# Binder design notes: SH3b domain-containing protein

The target is an SH3b domain-containing protein from Gammaproteobacteria.

Target sequence: MKKQLKFIIFTFLMIGPAASYADFGFIQDKDGYVNVRGNSSLNSKVTSKLNNNEIVSCVMDEGTNNFCLVNASNGVTGFVYKNRINNFSGYTSIKLSQYSREKAVYNDKNIIVEVYAKKAILDPKLYKNFKGEYKYFNDKKFFGTDGSLPNNDFLQLDKIIIKDKDKKIEIGKNDIEQYFFPKNGIDGDKNELADFKIYYLNNNIYILNTFNNGGAAAYNIVLNIKNGKVISNKAWKVEI

Starting binder, the first template: MEELLRKFGQDPAEFPGSSKEEKNPDGSKTYYFSNDKKLIRIDVTRSGKSAAKIFEIKDGKRVITQFKKA

Folding the sequences together gives this model.
């Protein structure tokens, strides 16, 4: 039962999680790109294209449809044939080992990834309003609300520490502090730090998450660390 | 609620008494409408931007088939 269910308790079966994002992948097609379509059929109009290696997430559903509704890291949304999406095949998944409200630890053999959050800074002077919506925090486009200010129930990312044998990489707050989320998730029973997907292969690390999953301000992040350097830090909305 | 369905090309008469509103912690709202054939999820921001996901019910399972922004 969702925390904010107000009107129809006895119809709970009809209202279960209808739209969540869970599967991250990258476009992989021998033609170098895939068509994006407006509906989940081969007969529907091609609305865009996605090049190979574009990061996408799929909307979860209960079906065996050959298409998924993707949200791509370049902002494109539409239907893509599922078999053109590589879900990090051949990568090692770095698994969650412990977590709390403000810290999660992922590890695999010699690699440890620590993710830290802190209480959201609520000083309105750090936020900029643009056409009636708050869009910037410390001059960075921020994510996690629908144009409102965060409140006392919000956290923001603080730092990420990657330990690979004797090497230590720190992704500091100035790179990730713009990423906000409710401390207990959208449904009131989720730890957002415990739901990262972390993949590694040959000195290449992807750190991915869908924050606010199930809410209209839901967004994906991807951090790509290659040879000890952050080479990509992207976020994109997945609902609106 | 009926206006929200029409905004996305849906006939409110097809969804009698089958609506639910959720207020989300991120400040947005989510609306659900359902009948024997469809489930429609509409997310709305405080500023009134909205998007719809349309699921068809096939063999008792919800399969997403359309996505629309407004």
């Amino acid at each position: 039962m969702k925390k904010q269910l107000k009107f129809i308790i006895f119809t709970f079966l009809m209202i279960g999680p209808a739209a969540s994002y869970a599967d991250f992948g990258f476009i992989q097609d021998k033609d170098g790109y895939v068509n994006v379509r407006g509906n989940s059929s081969l007969n529907s109009k091609v609305t865009s294209k996605l090049n190979n290696n574009e990061i996408v997430s799929c909307v979860m559903d209960e079906g065996t449809n050959n298409f998924c509704l993707v949200n791509a890291s370049n902002g494109v949304t539409g239907f893509v044939y599922k078999n053109r999406i590589n879900n990090f095949s051949g990568y090692t998944s770095i698994k969650l080992s412990q977590y709390s409200r403000e810290k999660a630890v992922y590890n695999d053999k010699n690699i440890i990834v620590e993710v830290y959050a802190k209480k959201a800074i609520l000083d309105p002077k750090l936020y900029k309003n643009f056409k009636g919506e708050y869009k910037y925090f410390n001059d960075k486009k921020f994510f996690g609300t629908d144009g409102s200010l965060p409140n006392n129930d919000f956290l923001q990312l603080d730092k990420i520490i990657i330990k690979d044998k004797d090497k230590k990489i720190e992704i500091g707050k100035n790179d990730i502090e713009q990423y906000f989320f409710p401390k207990n998730g959208i449904d009131g029973d989720k730890n957002e730090l415990a739901d990262f997907k972390i993949y590694y292969l040959n000195n290449n690390i992807y750190i991915l998450n869908t924050f606010n999953n199930g809410g209209a301000a839901a967004y994906n992040i991807v951090l790509n660390i290659k040879n000890g350097k952050v080479i990509s830090n992207k976020a994109w909305k997945v609902e609106i | 609620m009926e206006e929200l369905l029409r905004k996305f090309g849906q006939d409110p008469a097809e969804f009698p008494g089958s609506s639910k509103e959720e207020k989300n912690p991120d400040g947005s709202k989510t609306y659900y409408f359902s009948n024997d054939k469809k489930l429609i999820r509409i997310d709305v921001t405080r500023s009134g931007k909205s998007a719809a996901k349309i699921f068809e019910i096939k063999d008792g399972k919800r399969v997403i088939t359309q996505f629309k922004k407004a």

Every structure and every binding effect described here was computed, not measured in a laboratory.

## Strands 4 and 5 of the binder

Round 1 put tryptophan in place of Ile64, and the outcome was a large predicted loss, so the template stayed as it was. Ile64 sat on strand 5 of the binder, with its side chain against the target's Val59, Asp61, Leu69 and Phe79 and its backbone hydrogen-bonded to Asp61. With tryptophan, the model no longer settled on a placement that could be trusted, so there were no new contacts to compare. Tryptophan is much bulkier than isoleucine, and it may have been too large for this mostly hydrophobic site.

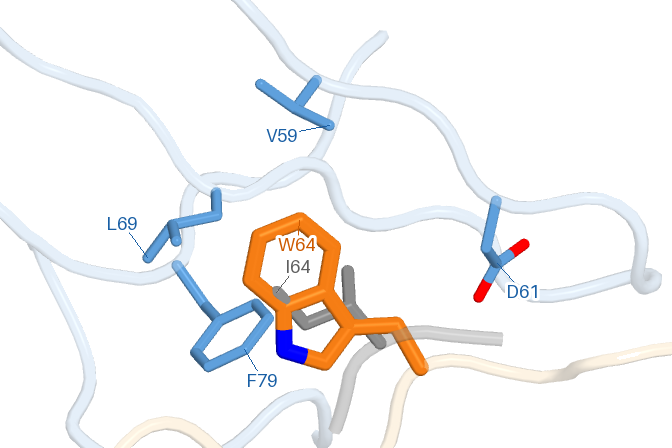
Tryptophan in place of Ile64, near the target's Val59, Asp61, Leu69 and Phe79, with the old side chain in gray, the new one in orange and the target's residues in blue. These views use one predicted model apiece and draw its polar contacts as dashes; the text goes by what most predictions agree on, which may be fewer bonds.

Round 2 put lysine in place of Ala51, and predicted affinity was lower; the template was kept. Ala51, on strand 4, had rested against the target's Ile240. Lysine instead hydrogen-bonded to the backbone of the target's Val238 and lay against Glu239. Elsewhere, the binder's Asp26 lost its backbone pairing with the target's Asp146, and Arg41 lost its salt bridge with Glu239. The new lysine contacts perhaps did not make up for those losses.

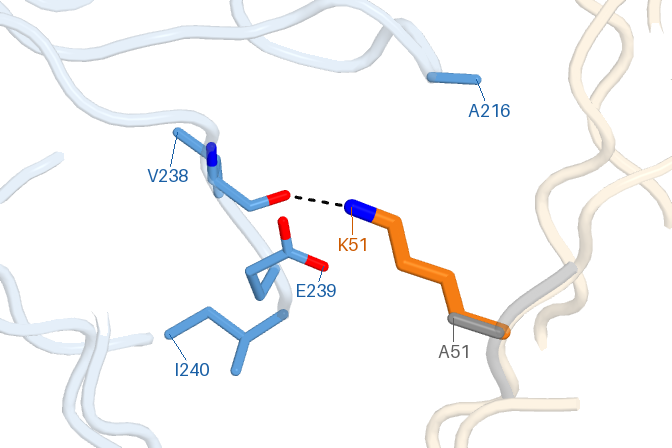
Lysine in place of Ala51, with the target's Ala216, Val238, Glu239 and Ile240.

Round 3 combined two mutations, asparagine in place of Arg41 and leucine in place of Ile64, and the pair was predicted to bind better. Both were carried into the template. On strand 3, Arg41 had formed a salt bridge with the target's Glu239 and a hydrogen bond to the backbone of Gly214, while Asn41 made no lasting contact. Leu64 kept all four of isoleucine's side-chain neighbors, and its backbone now bonded to the target's Asn65 as well as Asp61. The whole binder also shifted, which brought Asn24 against the target's Ile186. Leucine probably suited the site because it is as hydrophobic as isoleucine and much the same size, but the round could not show which mutation brought the gain.

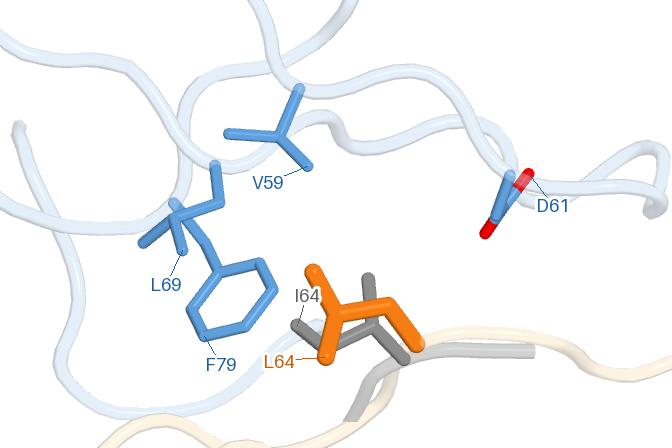
Leucine in place of Ile64, with the target's Val59, Asp61, Leu69 and Phe79.

Round 4 put isoleucine in place of Ala51, and this was predicted to weaken binding severely, leaving the template unchanged. The alanine's one target contact was with Ile240, itself hydrophobic, so a lack of matching chemistry does not account for the result. No dependable placement came out of the model for the isoleucine version. The extra bulk is the likelier problem, in keeping with the loss seen for lysine here.

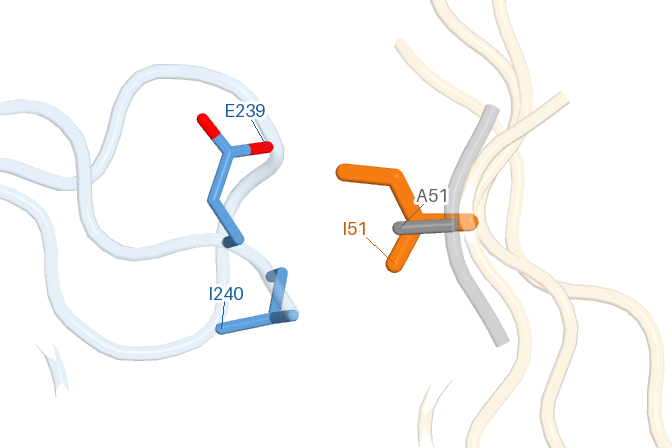
Isoleucine in place of Ala51, with the target's Glu239 and Ile240.

## From the Asp26 loop across the sheet

Round 5 put arginine in place of Asp26, with a large predicted loss, and the template did not change. Asp26 lies in the loop between strands 1 and 2. Its backbone paired with that of the target's Asp146, its side chain hydrogen-bonded to the backbone of Ala216 and Ala217, and it also touched Ile186. The arginine version had no reliable pose. Arginine is longer and carries the opposite charge, so it probably could not take over the aspartate's role.

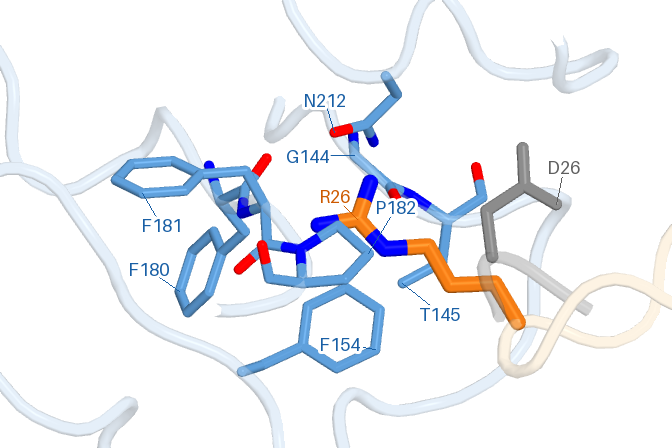
Arginine in place of Asp26, laid onto the earlier design's pose, with the target's Gly144, Thr145, Phe154, Phe180, Phe181, Pro182 and Asn212.

Round 6 made three mutations, arginine in place of Ala51, serine in place of Val63 and valine in place of Leu64. Together they were predicted to bind far worse, and none was kept. In the template, Ala51 met the target's Ile240, Val63 lay against Asn65, and Leu64 filled the site formed by Val59, Asp61, Leu69 and Phe79. The model could not place the triple variant with confidence. Serine and valine both offer less hydrophobic surface than the residues they replaced, which may have contributed, though the three effects cannot be separated.

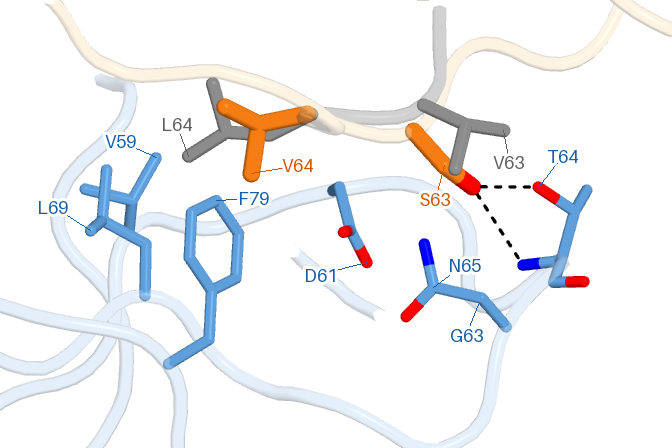
Valine in place of Leu64 and serine in place of Val63, with the target's Val59, Asp61, Gly63, Thr64, Asn65, Leu69 and Phe79.

Round 7 paired isoleucine in place of Val44 with methionine in place of Gln66, and predicted affinity was much lower. The template stood. Val44, on strand 3, only grazed the target's Ala216, and Gln66, on strand 5, had equally light contact with Asn39 and Phe79. Both replacements touched the same residues just as lightly, so the contacts do not explain the loss.

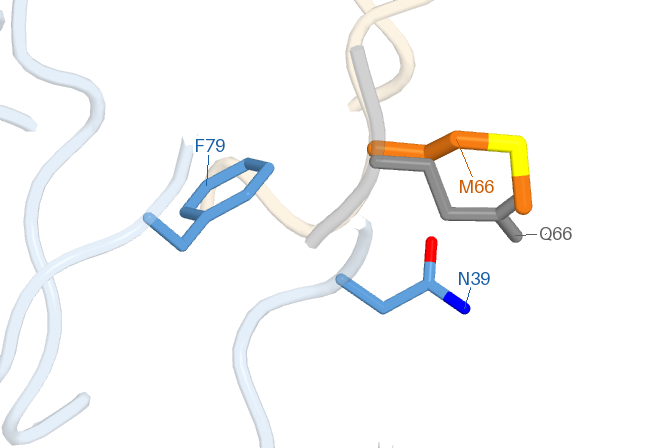
Methionine in place of Gln66, with the target's Asn39 and Phe79.

Round 8 brought in aspartate in place of Ser34 and phenylalanine in place of Lys53, a combination that gave a large predicted loss and was dropped. Ser34, on strand 2, had no steady contact with the target. Lys53, on strand 4, held a salt bridge with the target's Glu239. No trustworthy pose was found for the pair. Phenylalanine has no charge or polar group to offer Glu239, which is one plausible cause, but the change at Ser34 was never tested apart from it.

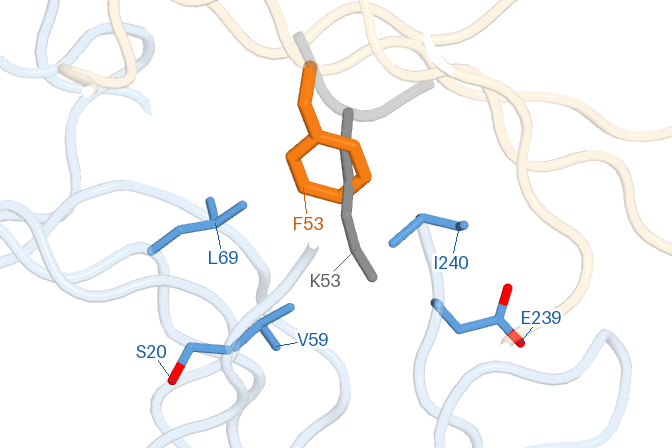
Phenylalanine in place of Lys53, with the target's Ser20, Val59, Leu69, Glu239 and Ile240.

## The Asp146 turn and the Glu62 edge

Round 9 joined tyrosine in place of Arg46 to phenylalanine in place of Leu64, and predicted affinity was about level with the template, which was retained. Arg46 sits in the loop between strands 3 and 4. Tyrosine there kept the backbone hydrogen bond to the target's Asp146 and the contacts with Asp146, Gly147 and Ser148. Phe64 still touched the target's Leu69 and Phe79 but left Val59 and Asp61, while its backbone bonded to Ser40. The neighboring Arg62 also lost its backbone bonds to the target's Glu62. Tyr46 probably fitted in because the bond to Asp146 came from the backbone, which a change of side chain can leave intact.

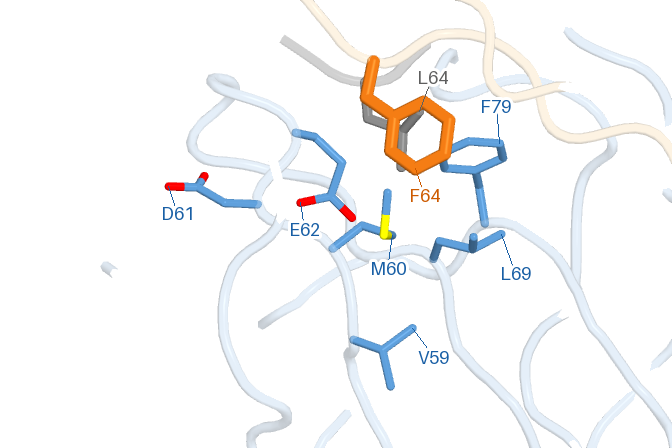
Phenylalanine in place of Leu64, with the target's Val59, Met60, Asp61, Glu62, Leu69 and Phe79.

Round 10 set alanine in place of Ser28 and glutamate in place of Lys61, and the two together were predicted to weaken binding greatly. Neither entered the template. Ser28, on strand 2, hydrogen-bonded through its side chain to the backbone of the target's Ala216 and through its own backbone to Asp146. Lys61, on strand 5, lay against the target's Glu62. The model offered no firm pose for the variant. Alanine has no hydroxyl, and a glutamate near Glu62 would set like charges together; either could have contributed.

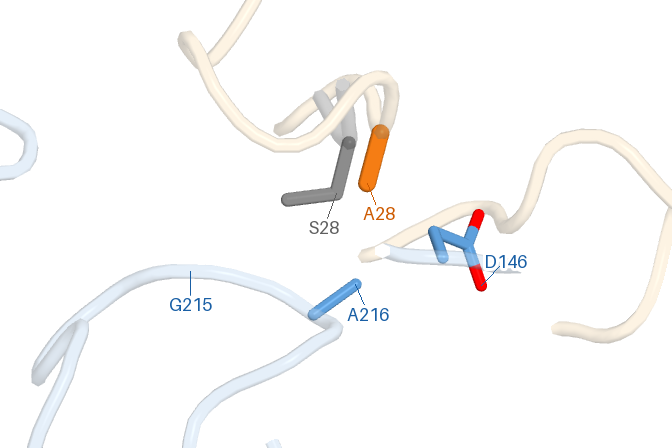
Alanine in place of Ser28, with the target's Asp146, Gly215 and Ala216.

Round 11 tried glutamate in place of Lys53 along with glutamine in place of Leu64. The result was another large predicted loss, and the template remained. Lys53 had its salt bridge with the target's Glu239, and Leu64 its contacts with Val59, Asp61, Leu69 and Phe79. The binder could not be positioned with any certainty. Glutamate would probably be repelled by Glu239, and glutamine is a polar substitute at a largely hydrophobic site, but the round did not separate the two.

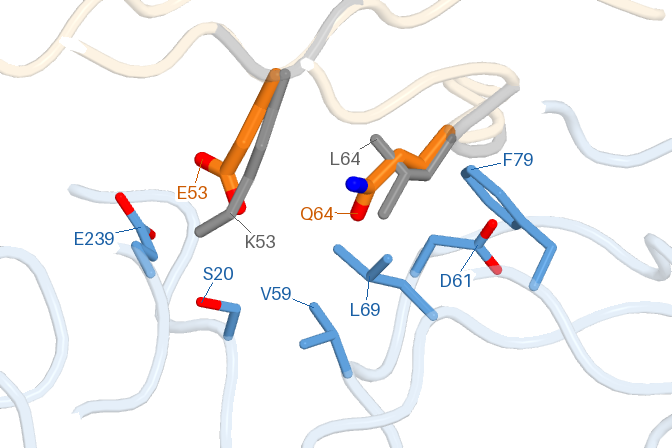
Glutamine in place of Leu64 and glutamate in place of Lys53, laid onto the earlier design's pose, with the target's Ser20, Val59, Asp61, Leu69, Phe79 and Glu239.

Round 12 put phenylalanine in place of Lys61, and on its own this was predicted to bind far worse, so the lysine stayed. Lys61 had lain against the target's Glu62. With phenylalanine, confidence in the pose was lost. The positive charge beside an acidic residue was probably worth keeping, and phenylalanine cannot supply it.

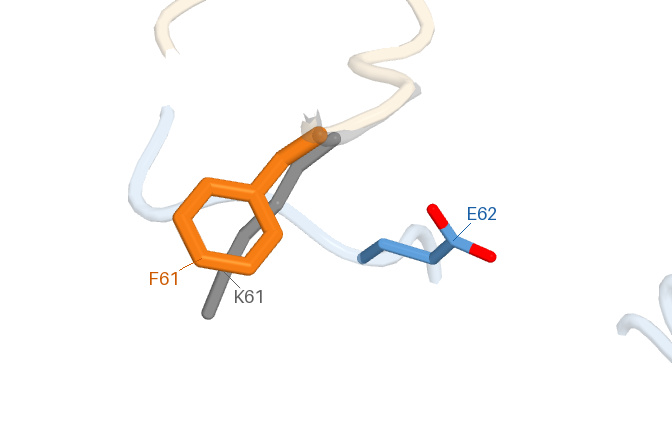
Phenylalanine in place of Lys61, laid onto the earlier design's pose, with the target's Glu62.

## Strand 4 and the loop before it

Round 13 combined tyrosine in place of Ser50, serine in place of Ala51 and phenylalanine in place of Leu64, and predicted affinity was far lower. The template was left alone. Ser50 had brushed the target's Ile240, Ala51 had rested on it, and Leu64 had its usual four neighbors. None of the new side chains could be placed reliably. Phe64 had cost little in round 9, so the changes on strand 4 may bear more of the blame, but that remains a guess.

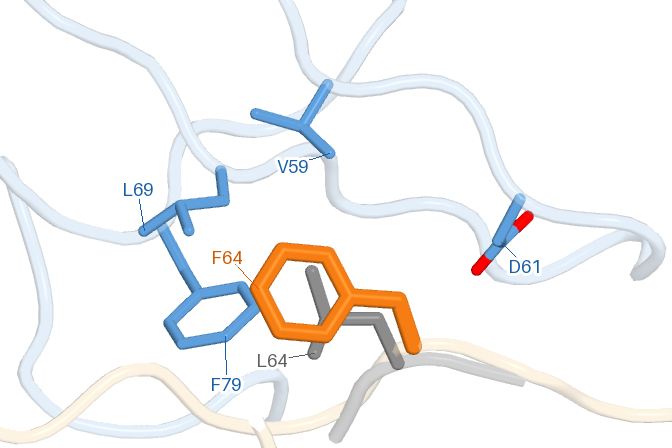
Phenylalanine in place of Leu64, laid onto the earlier design's pose, with the target's Val59, Asp61, Leu69 and Phe79.

Round 14 introduced lysine in place of Asn41, lysine in place of Ser47 and phenylalanine in place of Val63, and the trio was predicted to strengthen binding. All three joined the template. Lys41 just reached the target's Gly214, where asparagine had made no steady contact. In the loop before strand 4, Ser47 had hydrogen-bonded to the target's Glu133, and Lys47 lay against that same residue. Phe63 exchanged valine's contact with Asn65 for contacts with Gly63 and Thr64. A positive lysine beside Glu133 is a sensible match of charge, though the gain belongs to the three mutations jointly.

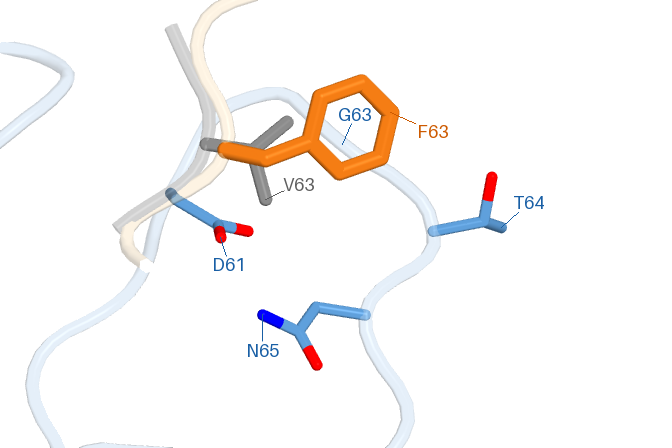
Phenylalanine in place of Val63, with the target's Asp61, Gly63, Thr64 and Asn65.

Round 15 put tyrosine in place of Arg46 and arginine in place of Phe55, with a large predicted loss, and the template was unaltered. Arg46 still held its backbone bond to the target's Asp146, while Phe55, on strand 4, had no steady target contact. No pose of the variant could be relied on. Tyr46 had been tolerated in round 9, which casts some suspicion on Arg55, but the contacts do not show why it would matter.

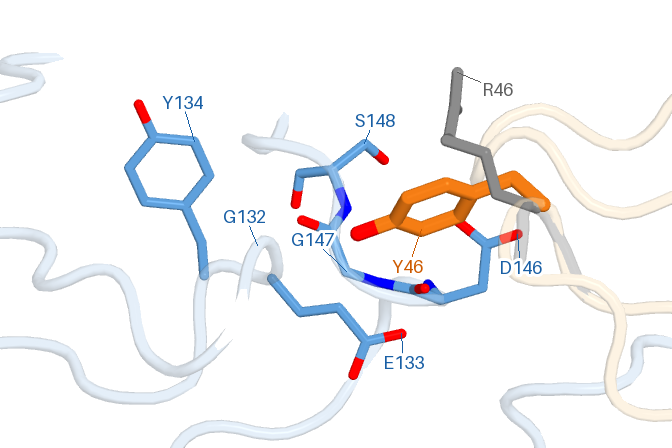
Tyrosine in place of Arg46, laid onto the earlier design's pose, with the target's Gly132, Glu133, Tyr134, Asp146, Gly147 and Ser148.

Round 16 put tyrosine in place of Lys53, and it brought a predicted gain, so Tyr53 entered the template. Lysine's salt bridge with the target's Glu239 gave way to a hydrogen bond with the same residue, and tyrosine also lay against Leu69. Nearby, the binder's Lys69 gained a hydrogen bond to the backbone of Glu239, while Phe63 lost its contact with Thr64. Tyrosine probably worked because it pairs an aromatic ring with a polar hydroxyl.

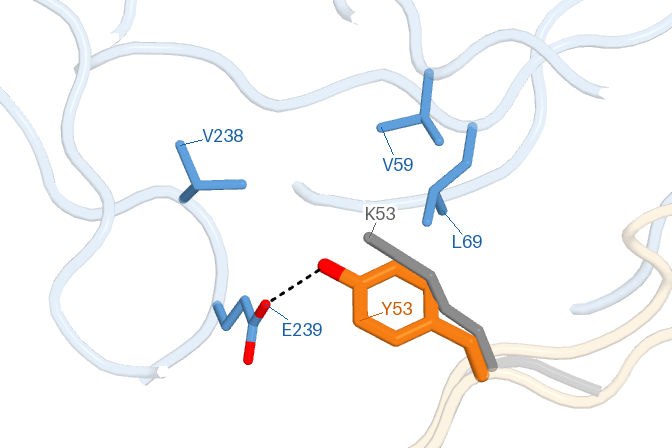
Tyrosine in place of Lys53, with the target's Val59, Leu69, Val238 and Glu239.

That was the last round, and its template was the best design overall. It carried Lys41, Lys47, Tyr53, Phe63 and Leu64, and its predicted affinity was far higher than that of the starting binder.

Best design: MEELLRKFGQDPAEFPGSSKEEKNPDGSKTYYFSNDKKLIKIDVTRKGKSAAYIFEIKDGKRFLTQFKKA

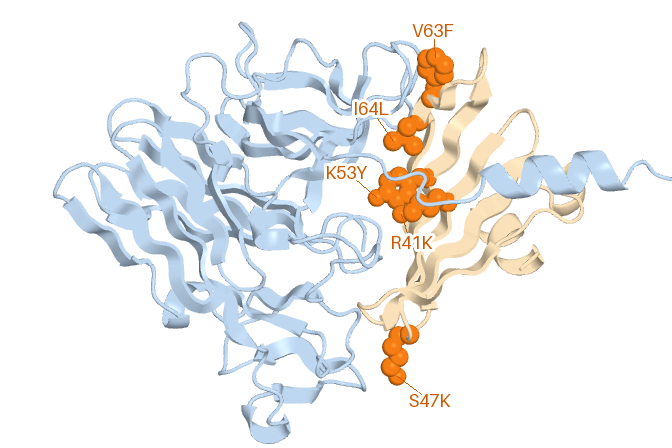
The whole complex, with the target in pale blue, the binder in pale orange and the side chains that differ from the start as orange spheres.

## What this target wants from a binder

The predictions favor a medium-sized hydrophobic residue at position 64, facing the target's Val59, Leu69 and Phe79. Leucine is the best supported, although it arrived with another mutation. Tryptophan failed alone, phenylalanine gave mixed results in combinations, and valine and glutamine appeared only in combinations that lost.

Position 53 calls for a side chain that can both bond to the target's Glu239 and cover Leu69. Tyrosine did so in a round of its own. Phenylalanine and glutamate both fared badly there, but each had a partner mutation.

Position 51 is best kept small, since lysine and isoleucine each lost when tested alone. Asp26 should stay, for its bonds to the target's backbone around Ala217 and Asp146. Lys61 is also worth keeping near Glu62, even though that contact is absent from the best design's modelled interface. Ser28 looks useful for its bond to Ala216, on weaker evidence.

Lysines at 41 and 47 and phenylalanine at 63 are favored as a set, with no credit assignable to any one of them. At position 46, the backbone bond to Asp146 seems to matter more than the exact side chain.

The things to avoid are bulk at position 51, loss of positive charge at 61 and, more tentatively, acidic residues facing the target's Glu62 or Glu239.